Small Pockets, Charged Rims: Fitting a Two-Helix Binder to Pantothenate Synthetase

The patch of pantothenate synthetase considered here, on the enzyme from a Fibrobacterota bacterium, asks a binder to do several things at once. One target helix offers a greasy strip, Leu16 and Val17, with the charged Lys20 at its end. Elsewhere the surface is made of very small residues, Ala42, Ala45, Ala46, Ala83 and Gly86, which leave shallow ground and exposed backbone. Around these sit polar and charged groups: Lys2, Glu35, Asp49, Gln84, His85 and Gln88. A binder has to fill the greasy parts without burying charge, and satisfy the polar parts without paying too much for them.

The enzyme makes pantothenate, vitamin B5, from pantoate and beta-alanine.

Target sequence: MKIVKNIEELRHELALVKNKGLTVGLVPTMGALHEGHLSLVAASAAQSDYTVVSIFLNPLQFGENEDLDTYPRRLETDAELCAQHGAQLIFAPEASTMYHPEHATFVHNSELEEKYCGKYRPGHFRGVLTVVAKLFLAVEPSKAFFGKKDYQQAALIKNMVRDLNWNIVIELLETSREDSGLARSSRNEYMSAEQRNDAAAIYRGLEAAQKQYENGEREVSTLLELVQKSIKKSSGKLQYLHLVDAQTLLPLKNKVEKPAVILVAAFYGETRLIDNLELGV

The binder is a 67-residue miniprotein that meets this patch with two helices.

Starting binder: SDAEEKKQARLKKMMKRMPELYQEYMDALMAYLEYGDEEGMPTKEDVEEAKDRFMSLYIKYRPVGML

Co-folded model of the target and the binder:
């Protein structure tokens, strides 16, 4: 597996690909890859002529009290997994490669950046949008692949592509889950086995809401209560729970009358978990 | 049983074959990128065939427990 760490090498390798008229797929990651990430790599390998995986712990999207310093790092293991799943190139820059001391240009979404997850993680989505924009400019992919686990992130990236006139297809894959239904995350490593089992209450609540929706339930409050009740029976501490339009992420007030998504965040001990579930999509 | 032993032997052979198919695919692709259209070098069709061999085995084998 070839690993490049600077933008000049990255562009050199990709110029060879583009000179032949071949397509490039991009899978942005922070490393510490799990089945969810590797499903994105395989999807890119199937849909593109050349797959680039970026492995970059973006300091711009971490708050001062967040886990940047403790986030798992295993570049060589990640590289082997990427090869096994059909990738061609890894871009693994240092932070100084991406952000020189005078870096002062950022990407914002003034409507959604401070909502839901963004309310509790100020500056996070500006950091996400900025790094993804920089990766898109450096790689110039035809397709980029993201998981639905970070639903708000995916929606913001789609909006950025629309608003900045990029000719990039954003492919979203279903959330990869443990047997319990718990969404896969590199941060699941912070939890004990008991906490991981208990955290399955998040997905059980989401499934209960989905079942009632399939049975005709459309009241927003009734659907959200099923999620809240499941988490309340666990040790989880709910941070937010919203039912929003699946495309705009604007709140649905009384009834679900269009494609929607439930967005949830809860703490299990000190570990913050997010998940979501689409209704009628 | 004899049927199960034959299946396990095939799986073991396929697991050893996967890195070889990946490398054959990568070698063909890199040669095509550098020397495409030169006599004796891989063509785009050769790259696509190598990719198909790798991806076909990947789909069949990608199974359980690689993560």
């Amino acid at each position: 597996m070839k690993i490049v760490k600077n933008i000049e090498e990255l562009r050199h390798e990709l110029a060879l690909v583009k000179n032949k008229g071949l397509t490039v797929g991009l899978v942005p990651t922070m490393g510490a890859l799990h089945e969810g990430h590797l499903s994105l790599v395989a999807a890119s390998a199937a849909q593109s002529d050349y797959t680039v995986v970026s492995i970059f712990l973006n300091p711009l999207q971490f708050g001062e009290n967040e886990d940047l310093d403790t986030y798992p790092r295993r570049l060589e293991t990640d590289a082997e997994l990427c090869a096994q799943h059909g990738a061609q190139l890894i871009f693994a820059p240092e932070a100084s490669t991406m952000y020189h001391p005078e870096h002062a240009t950022f990407v914002h979404n003034s409507e959604l950046e401070e909502k839901y997850c963004g309310k509790y993680r100020p500056g996070h989505f500006r950091g996400v949008l900025t790094v993804v924009a920089k990766l898109f400019l450096a790689v110039e992919p035809s397709k980029a692949f993201f998981g639905k686990k970070d639903y708000q992130q995916a929606a913001l990236i789609k909006n950025m592509v629309r608003d900045l006139n990029w000719n990039i297809v954003i492919e979203l894959l279903e959330t990869s889950r443990e047997d319990s239904g718990l969404a896969r995350s590199s941060r699941n490593e912070y939890m004990s086995a008991e906490q991981r089992n208990d955290a399955a209450a998040i997905y059980r609540g989401l499934e209960a809401a989905q079942k009632q929706y399939e049975n005709g339930e459309r009241e927003v409050s009734t659907l959200l209560e099923l999620v809240q009740k499941s988490i309340k029976k666990s040790s989880g501490k709910l941070q937010y729970l919203h039912l929003v339009d699946a495309q705009t992420l604007l709140p649905l007030k009384n009834k679900v009358e269009k494609p929607a998504v439930i967005l949830v965040a809860a703490f299990y001990g000190e570990t913050r978990l997010i998940d979501n579930l689409e209704l009628g999509v | 049983s004899d049927a199960e032993e034959k299946k396990q032997a095939r799986l073991k052979k396929m697991m050893k074959r996967m890195p070889e198919l990946y490398q054959e695919y990568m070698d063909a692709l890199m040669a095509y990128l550098e020397y495409g259209d030169e006599e004796g070098m891989p063509t785009k069709e050769d790259v696509e065939e190598a990719k198909d061999r790798f991806m076909s085995l990947y789909i069949k084998y990608r199974p359980v427990g690689m993560l």

Nothing here was measured: the structures are models, and each ranking reflects how favorably a structure predictor scores that variant's interface. Each round changes the template, meaning the best design so far, and a swap is kept only if the result ranks better.

What happens if a flexible side chain on helix 1 becomes a branched one of similar size? The swap is M26L. In the starting design, Met26 lies against the target's Gln88.

Result: the variant ranks far worse, and the template stays as it was. The model no longer settles on a believable placement for the binder, so there are no new contacts to read. Both residues are nonpolar and similar in bulk, and the contacts do not explain so large a drop.

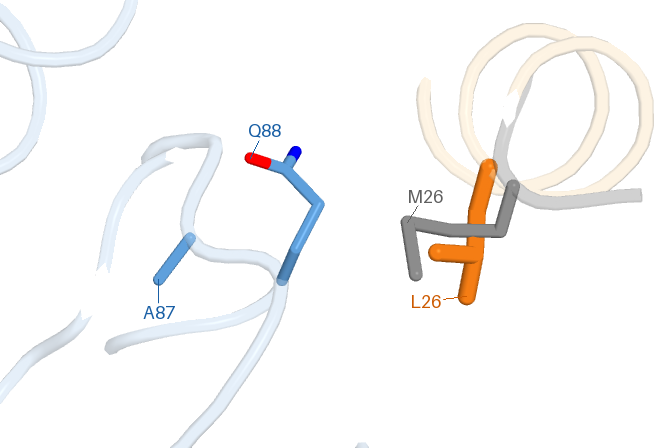
The M26L swap, with the old side chain in gray, the new one in orange and the target's Ala87 and Gln88 in blue. These views use one predicted model apiece and draw its polar contacts as dashes; only those that persist from model to model count as bonds in the text.

Can a loop glycine be put to work? Gly36 sits between the binder's helices and only grazes the target's Lys20. The swap is G36D, which places a negative charge near that positive one.

Result: predicted affinity holds about level, so the template is unchanged. Asp36 does form a salt bridge with Lys20, and the backbone of the binder's Tyr32 gains a hydrogen bond to the same lysine. A likely reason for the flat outcome is that pairing charges at a surface also means stripping water from them.

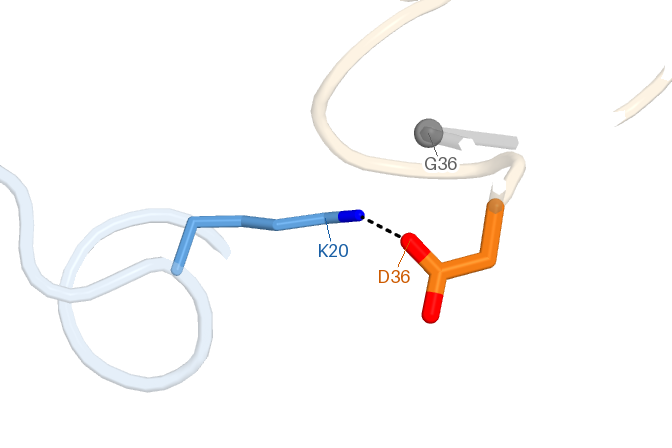
The G36D swap beside the target's Lys20.

How does the greasy strip respond to charge? Leu33, on helix 1, packs against the target's Leu16, Val17 and Lys20. The swap is L33E.

Result: the variant is far inferior by the score, and the template stays. The predicted placement becomes unreliable, so no contacts can be trusted. Glutamate could in principle attract Lys20, but its charge is probably a poor match for Leu16 and Val17.

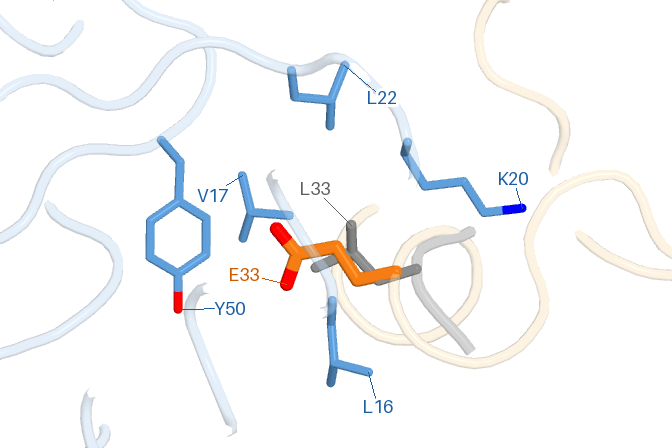
The L33E swap, laid onto the earlier design's pose, with the target's Leu16, Val17, Lys20, Leu22 and Tyr50.

Does position 30 want a greasy side chain or a polar one? Met30, on helix 1, makes only slight contact with the target's Tyr50. The swap is M30Q.

Result: the modelled interaction gets stronger, and M30Q joins the template. Gln30 lies lightly near Lys2, Glu13 and Leu16 of the target. The contacts are thin, but a polar amide plausibly suits this partly charged neighborhood better than methionine does.

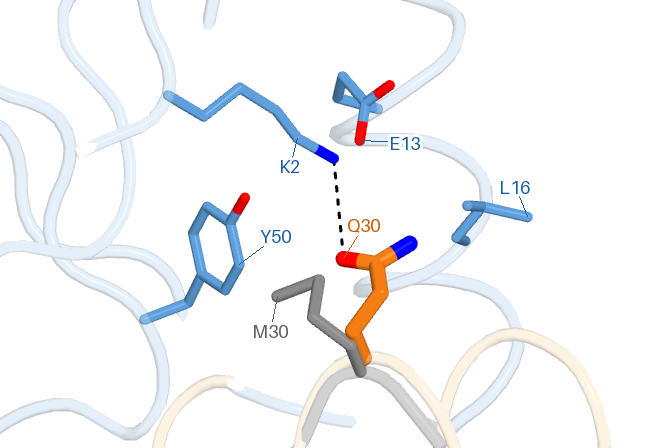
The M30Q swap, with the target's Lys2, Glu13, Leu16 and Tyr50.

What do two aromatic residues contribute, one on each helix? Tyr22 packs on the target's Ala83, and its side chain hydrogen-bonds to the backbone of Ala87. Phe54, on helix 2, packs on Gly86. The swaps, made together, are Y22M and F54S.

Result: predicted affinity falls a long way, and the template is kept. Met22 now leans on His85 and Gly86, Ser54 has no lasting contact, and the whole binder shifts. Met26 trades Gln88 for Ala83, Lys51 moves onto Ala46, Leu29 loses Tyr50 and Leu33 loses Leu16. Losing two aromatic surfaces at once probably loosens the fit, though this pair cannot say which loss matters more.

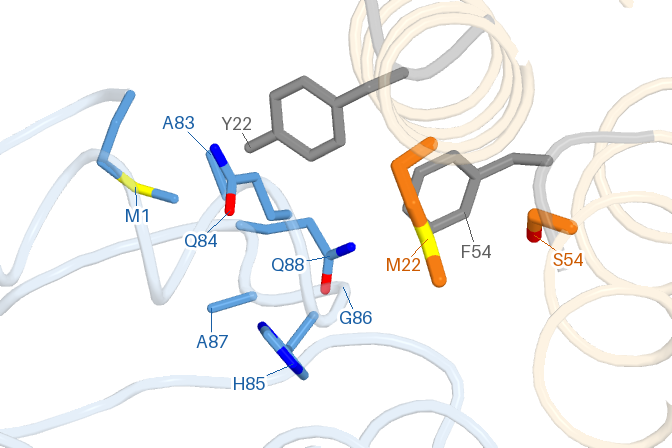
The Y22M and F54S swaps, with the target's Met1, Ala83, Gln84, His85, Gly86, Ala87 and Gln88.

Would a positive charge help near the binder's tail? Met66, at the end of helix 2, packs on the target's His85. The swap is M66R.

Result: the variant ranks about the same, so the template does not change. Arg66 gives up His85 and comes only loosely near Glu35. The weak attraction of opposite charges may roughly offset the lost packing.

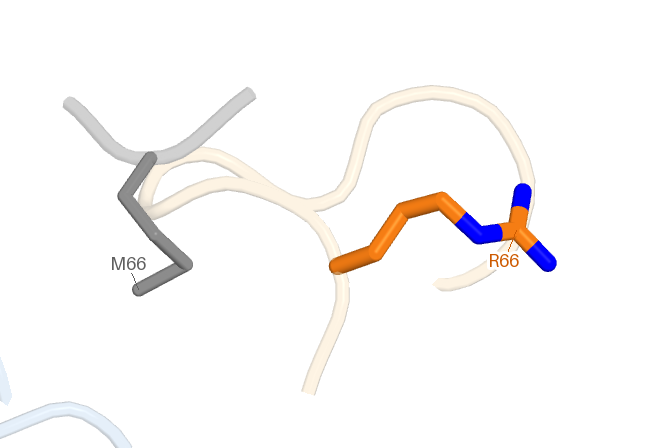
The M66R swap, with the earlier binder laid onto the new pose; no target residue is close enough to be drawn.

If a polar side chain sits near Lys2, is a charged one better still? Gln30 in the template touches Lys2, Glu13 and Leu16 only lightly. The swap is Q30D.

Result: by the score there is nothing to separate the two, and glutamine stays. Asp30 forms a salt bridge with Lys2, yet the ranking does not move. As with Asp36, the cost of shedding water may cancel the gain.

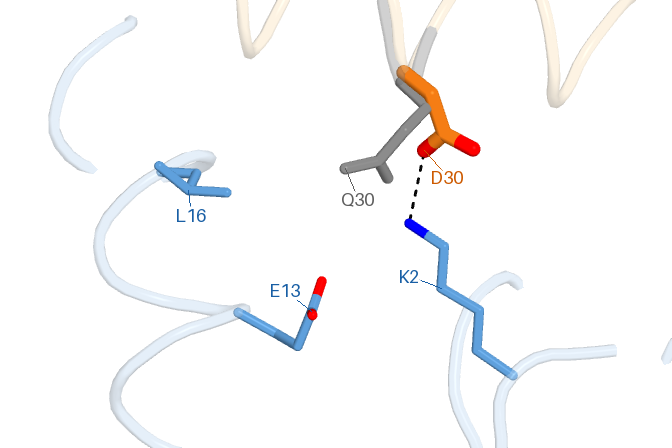
The Q30D swap, with the target's Lys2, Glu13 and Leu16.

Could the greasy strip use a larger nonpolar side chain? Leu33 still packs on Leu16, Val17 and Lys20. The swap is L33F, which keeps the greasy character but adds an aromatic ring.

Result: the modelled interaction becomes far weaker, and the template stands. Again the binder has no dependable predicted placement. Since phenylalanine is nonpolar, charge cannot be the problem here; its extra bulk is the likelier one.

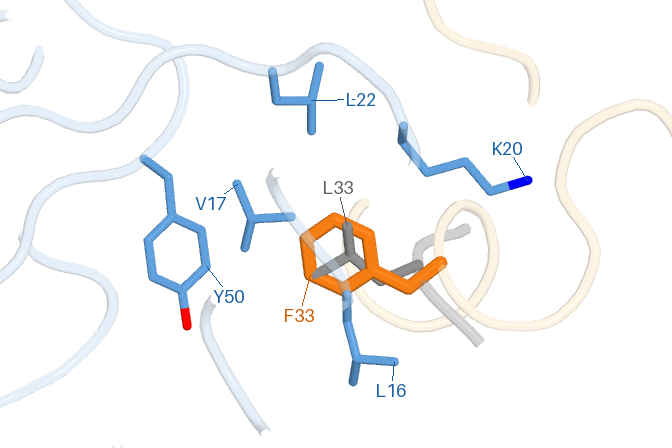
The L33F swap, with the target's Leu16, Val17, Lys20, Leu22 and Tyr50.

Can a helix 2 methionine be traded for something that also hydrogen-bonds? Met55 packs on the target's Ala45. The swap is M55Y.

Result: the variant ranks worse, and Met55 remains. Tyr55 keeps Ala45 and adds a side-chain hydrogen bond to its backbone. Meanwhile, the binder's Lys51 loses its hydrogen bonds to the backbones of Ala45 and Ser48, and Leu29 loses Gln88. The bulkier tyrosine may gain its own bond at the expense of its neighbors.

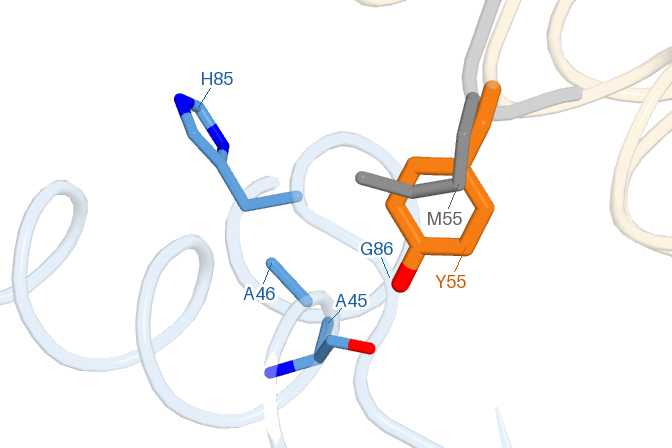
The M55Y swap, with the target's Ala45, Ala46, His85 and Gly86.

What does a wider aromatic surface do on helix 1? Tyr25 only brushes the target's Asp49 and Gln88. The swap is Y25W.

Result: predicted affinity rises, and Y25W is carried forward. Trp25 packs on Gly86 and Gln88, while Tyr32 and Lys44 of the binder both settle on Leu22. Leu29 loses Gln88 in exchange. Tryptophan's larger flat surface probably covers this shallow ground better than tyrosine did.

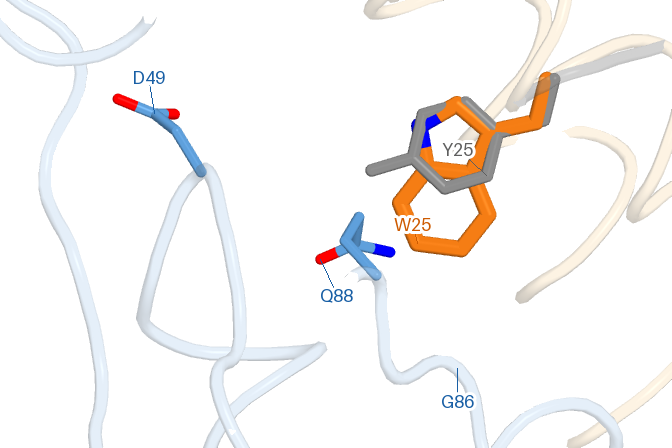
The Y25W swap, with the target's Asp49, Gly86 and Gln88.

Is it enough for position 54 to be greasy, or does it need a ring? Phe54 packs on the target's His85 and Gly86. The swap is F54L, this time on its own.

Result: the variant is far inferior by the score, and phenylalanine stays. Leu54 only grazes Ala83 and Gly86. Met18 picks up Gln84, but Leu33 loses Leu16 and the salt bridge between the binder's Asp37 and Lys20 disappears. Leucine is still nonpolar, so the missing aromatic surface is a reasonable suspect.

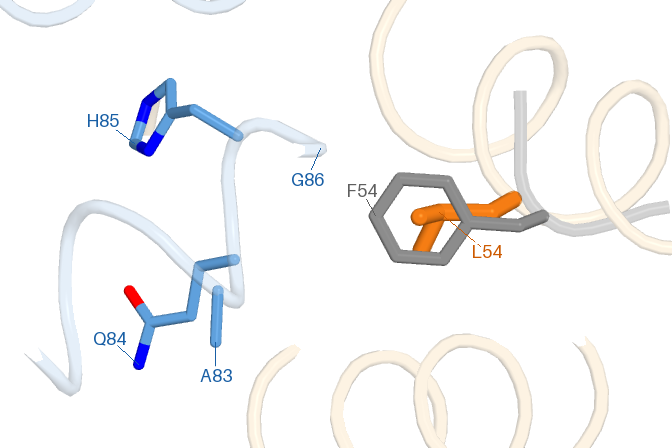
The F54L swap made alone, with the target's Ala83, Gln84, His85 and Gly86.

Does the same swap fare differently with a partner? Phe54 is as before, and Arg62, further along helix 2, lightly touches the target's His85. The swaps are F54L and R62K.

Result: the pair ranks worse than the template, which is retained, though the drop is smaller than for F54L alone. Neither new side chain keeps a steady contact, and Asp37 again loses Lys20. Losing the ring at 54 fits the decline; nothing in the contacts explains why the added lysine goes with a milder one.

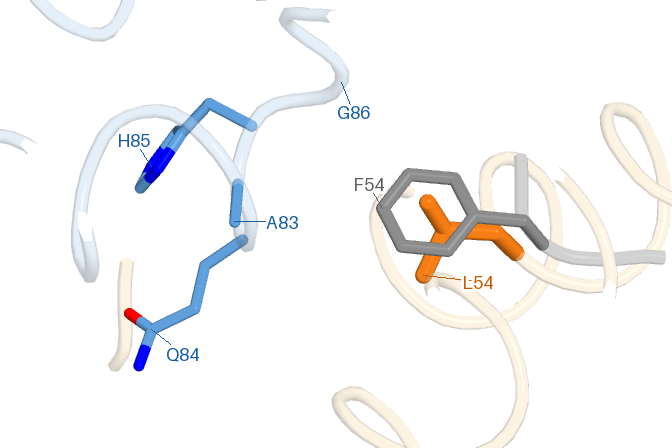
The F54L swap from the paired round, with the target's Ala83, Gln84, His85 and Gly86.

Can the far end of helix 2 be recruited? Tyr61 and Pro63 have no steady contact with the target. The swaps, made together, are Y61W and P63A.

Result: the modelled interaction gets stronger, and both swaps enter the template. Trp61 packs on Gln84 and His85, while Ala63 still touches nothing on the target. The Asp37 to Lys20 salt bridge is lost here too, so its absence need not sink a design. The new aromatic contact is a plausible source of the gain, but the swaps were never separated.

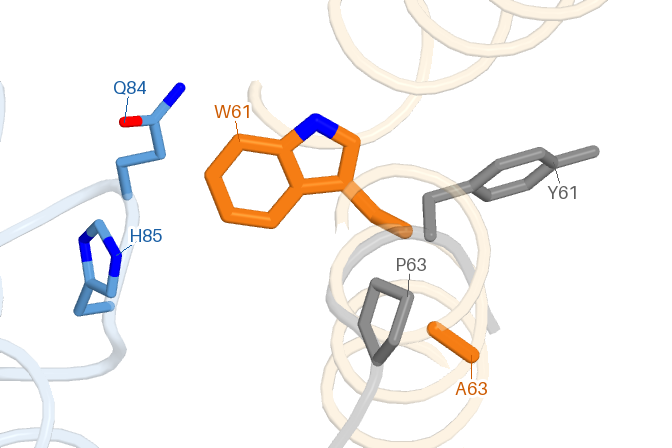
The Y61W and P63A swaps, with the target's Gln84 and His85.

What if position 26 becomes charged? Met26 packs on the target's Gln88, as it did at the outset. The swap is M26D.

Result: the ranking barely moves, and methionine is kept. The side chain of Asp26 hydrogen-bonds to the backbone of Met1. Tyr22 gains Met1 and Gly86, and Leu29 gains Gln88, while Lys44 loses Leu22 and Trp61 loses Gln84. These gains and losses may simply balance.

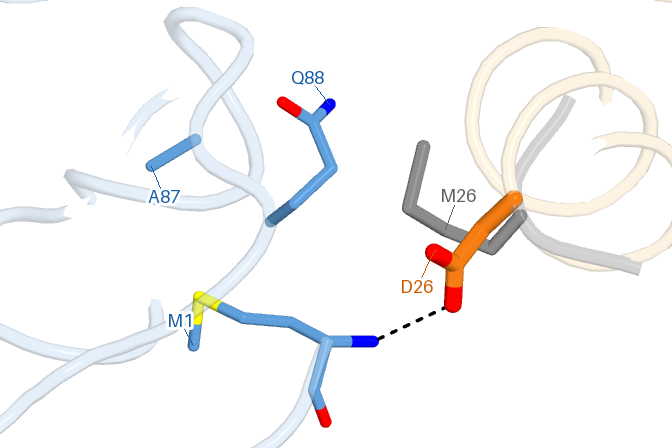
The M26D swap, with the target's Met1, Ala87 and Gln88.

Could position 30 use an aromatic ring that also carries a hydroxyl? Gln30 now hydrogen-bonds to the target's Lys2. The swap is Q30Y.

Result: predicted affinity is essentially unchanged, so the template keeps glutamine. Tyr30 packs on Lys2 and Tyr50 and hydrogen-bonds to Tyr50. It remains able to hydrogen-bond, which may be why this mixed neighborhood accepts it.

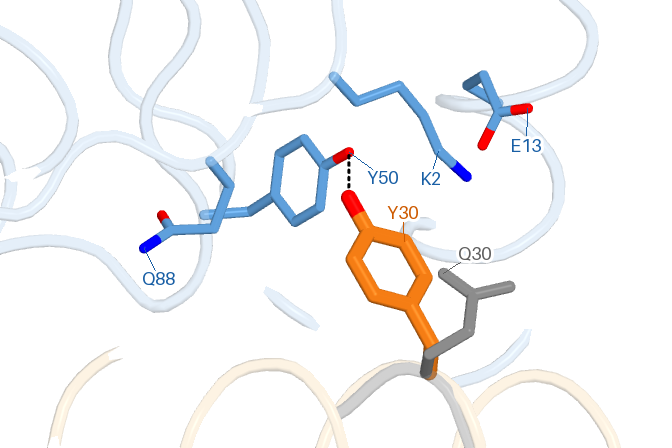
The Q30Y swap, with the target's Lys2, Glu13, Tyr50 and Gln88.

Can the contacts around Leu22 be improved from both helices? Tyr32 packs on the target's Lys20 and Leu22, and Lys44 packs on Leu22. The swaps are Y32F and K44R.

Result: the double variant comes out level with the template, which stays. Phe32 keeps both of its contacts. Arg44 holds Leu22, adds a side-chain hydrogen bond to the backbone of Gly21 and forms a salt bridge with Asp49. Against that, the binder's Glu48 now sits near the like-charged Asp49, and Leu33 loses Leu16, which may offset the additions.

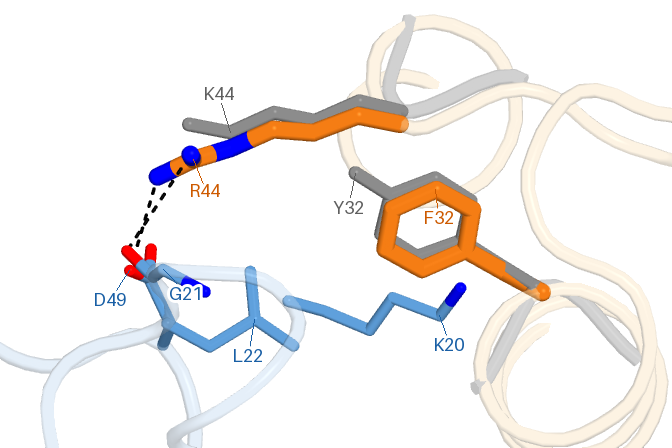
The K44R and Y32F swaps, with the target's Lys20, Gly21, Leu22 and Asp49.

That was the last round. The best design carries M30Q, Y25W, Y61W and P63A, and it ranks far better than the starting binder.

Final binder: SDAEEKKQARLKKMMKRMPELYQEWMDALQAYLEYGDEEGMPTKEDVEEAKDRFMSLYIKWRAVGML

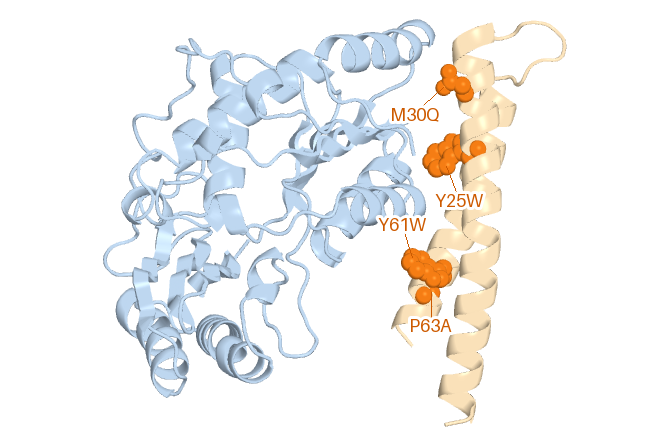
The whole final complex, target in pale blue and binder in pale orange, with the side chains that differ from the start as orange spheres.

So what does this target want from a binder, as far as the predictions go? They favor leucine at position 33, against Leu16, Val17 and Lys20: both a charged and a larger replacement fail badly. They favor phenylalanine at 54, over His85 and Gly86, where leucine falls short with or without a second swap. Broad aromatics also do well nearby: tryptophan at 25 covers Gly86 and Gln88, and tryptophan at 61 reaches Gln84 and His85, though its benefit is tied to P63A. Tyr22 looks useful against Ala83 and the backbone of Ala87, but it was never tested alone.

Position 30, near Lys2, favors a polar side chain. Glutamine beats methionine, while aspartate and tyrosine merely match glutamine. At 55, a slim methionine is preferred to tyrosine, perhaps because it leaves Lys51 free to hold the backbones of Ala45 and Ser48. Position 26 resists a simple rule: leucine fails in the first template, yet aspartate is tolerated in a later one.

The predictions advise against charge or extra bulk at 33, against losing the ring at 54, and against counting on new salt bridges. Those to Lys2 and Lys20 formed as hoped on the page, yet brought no predicted gain.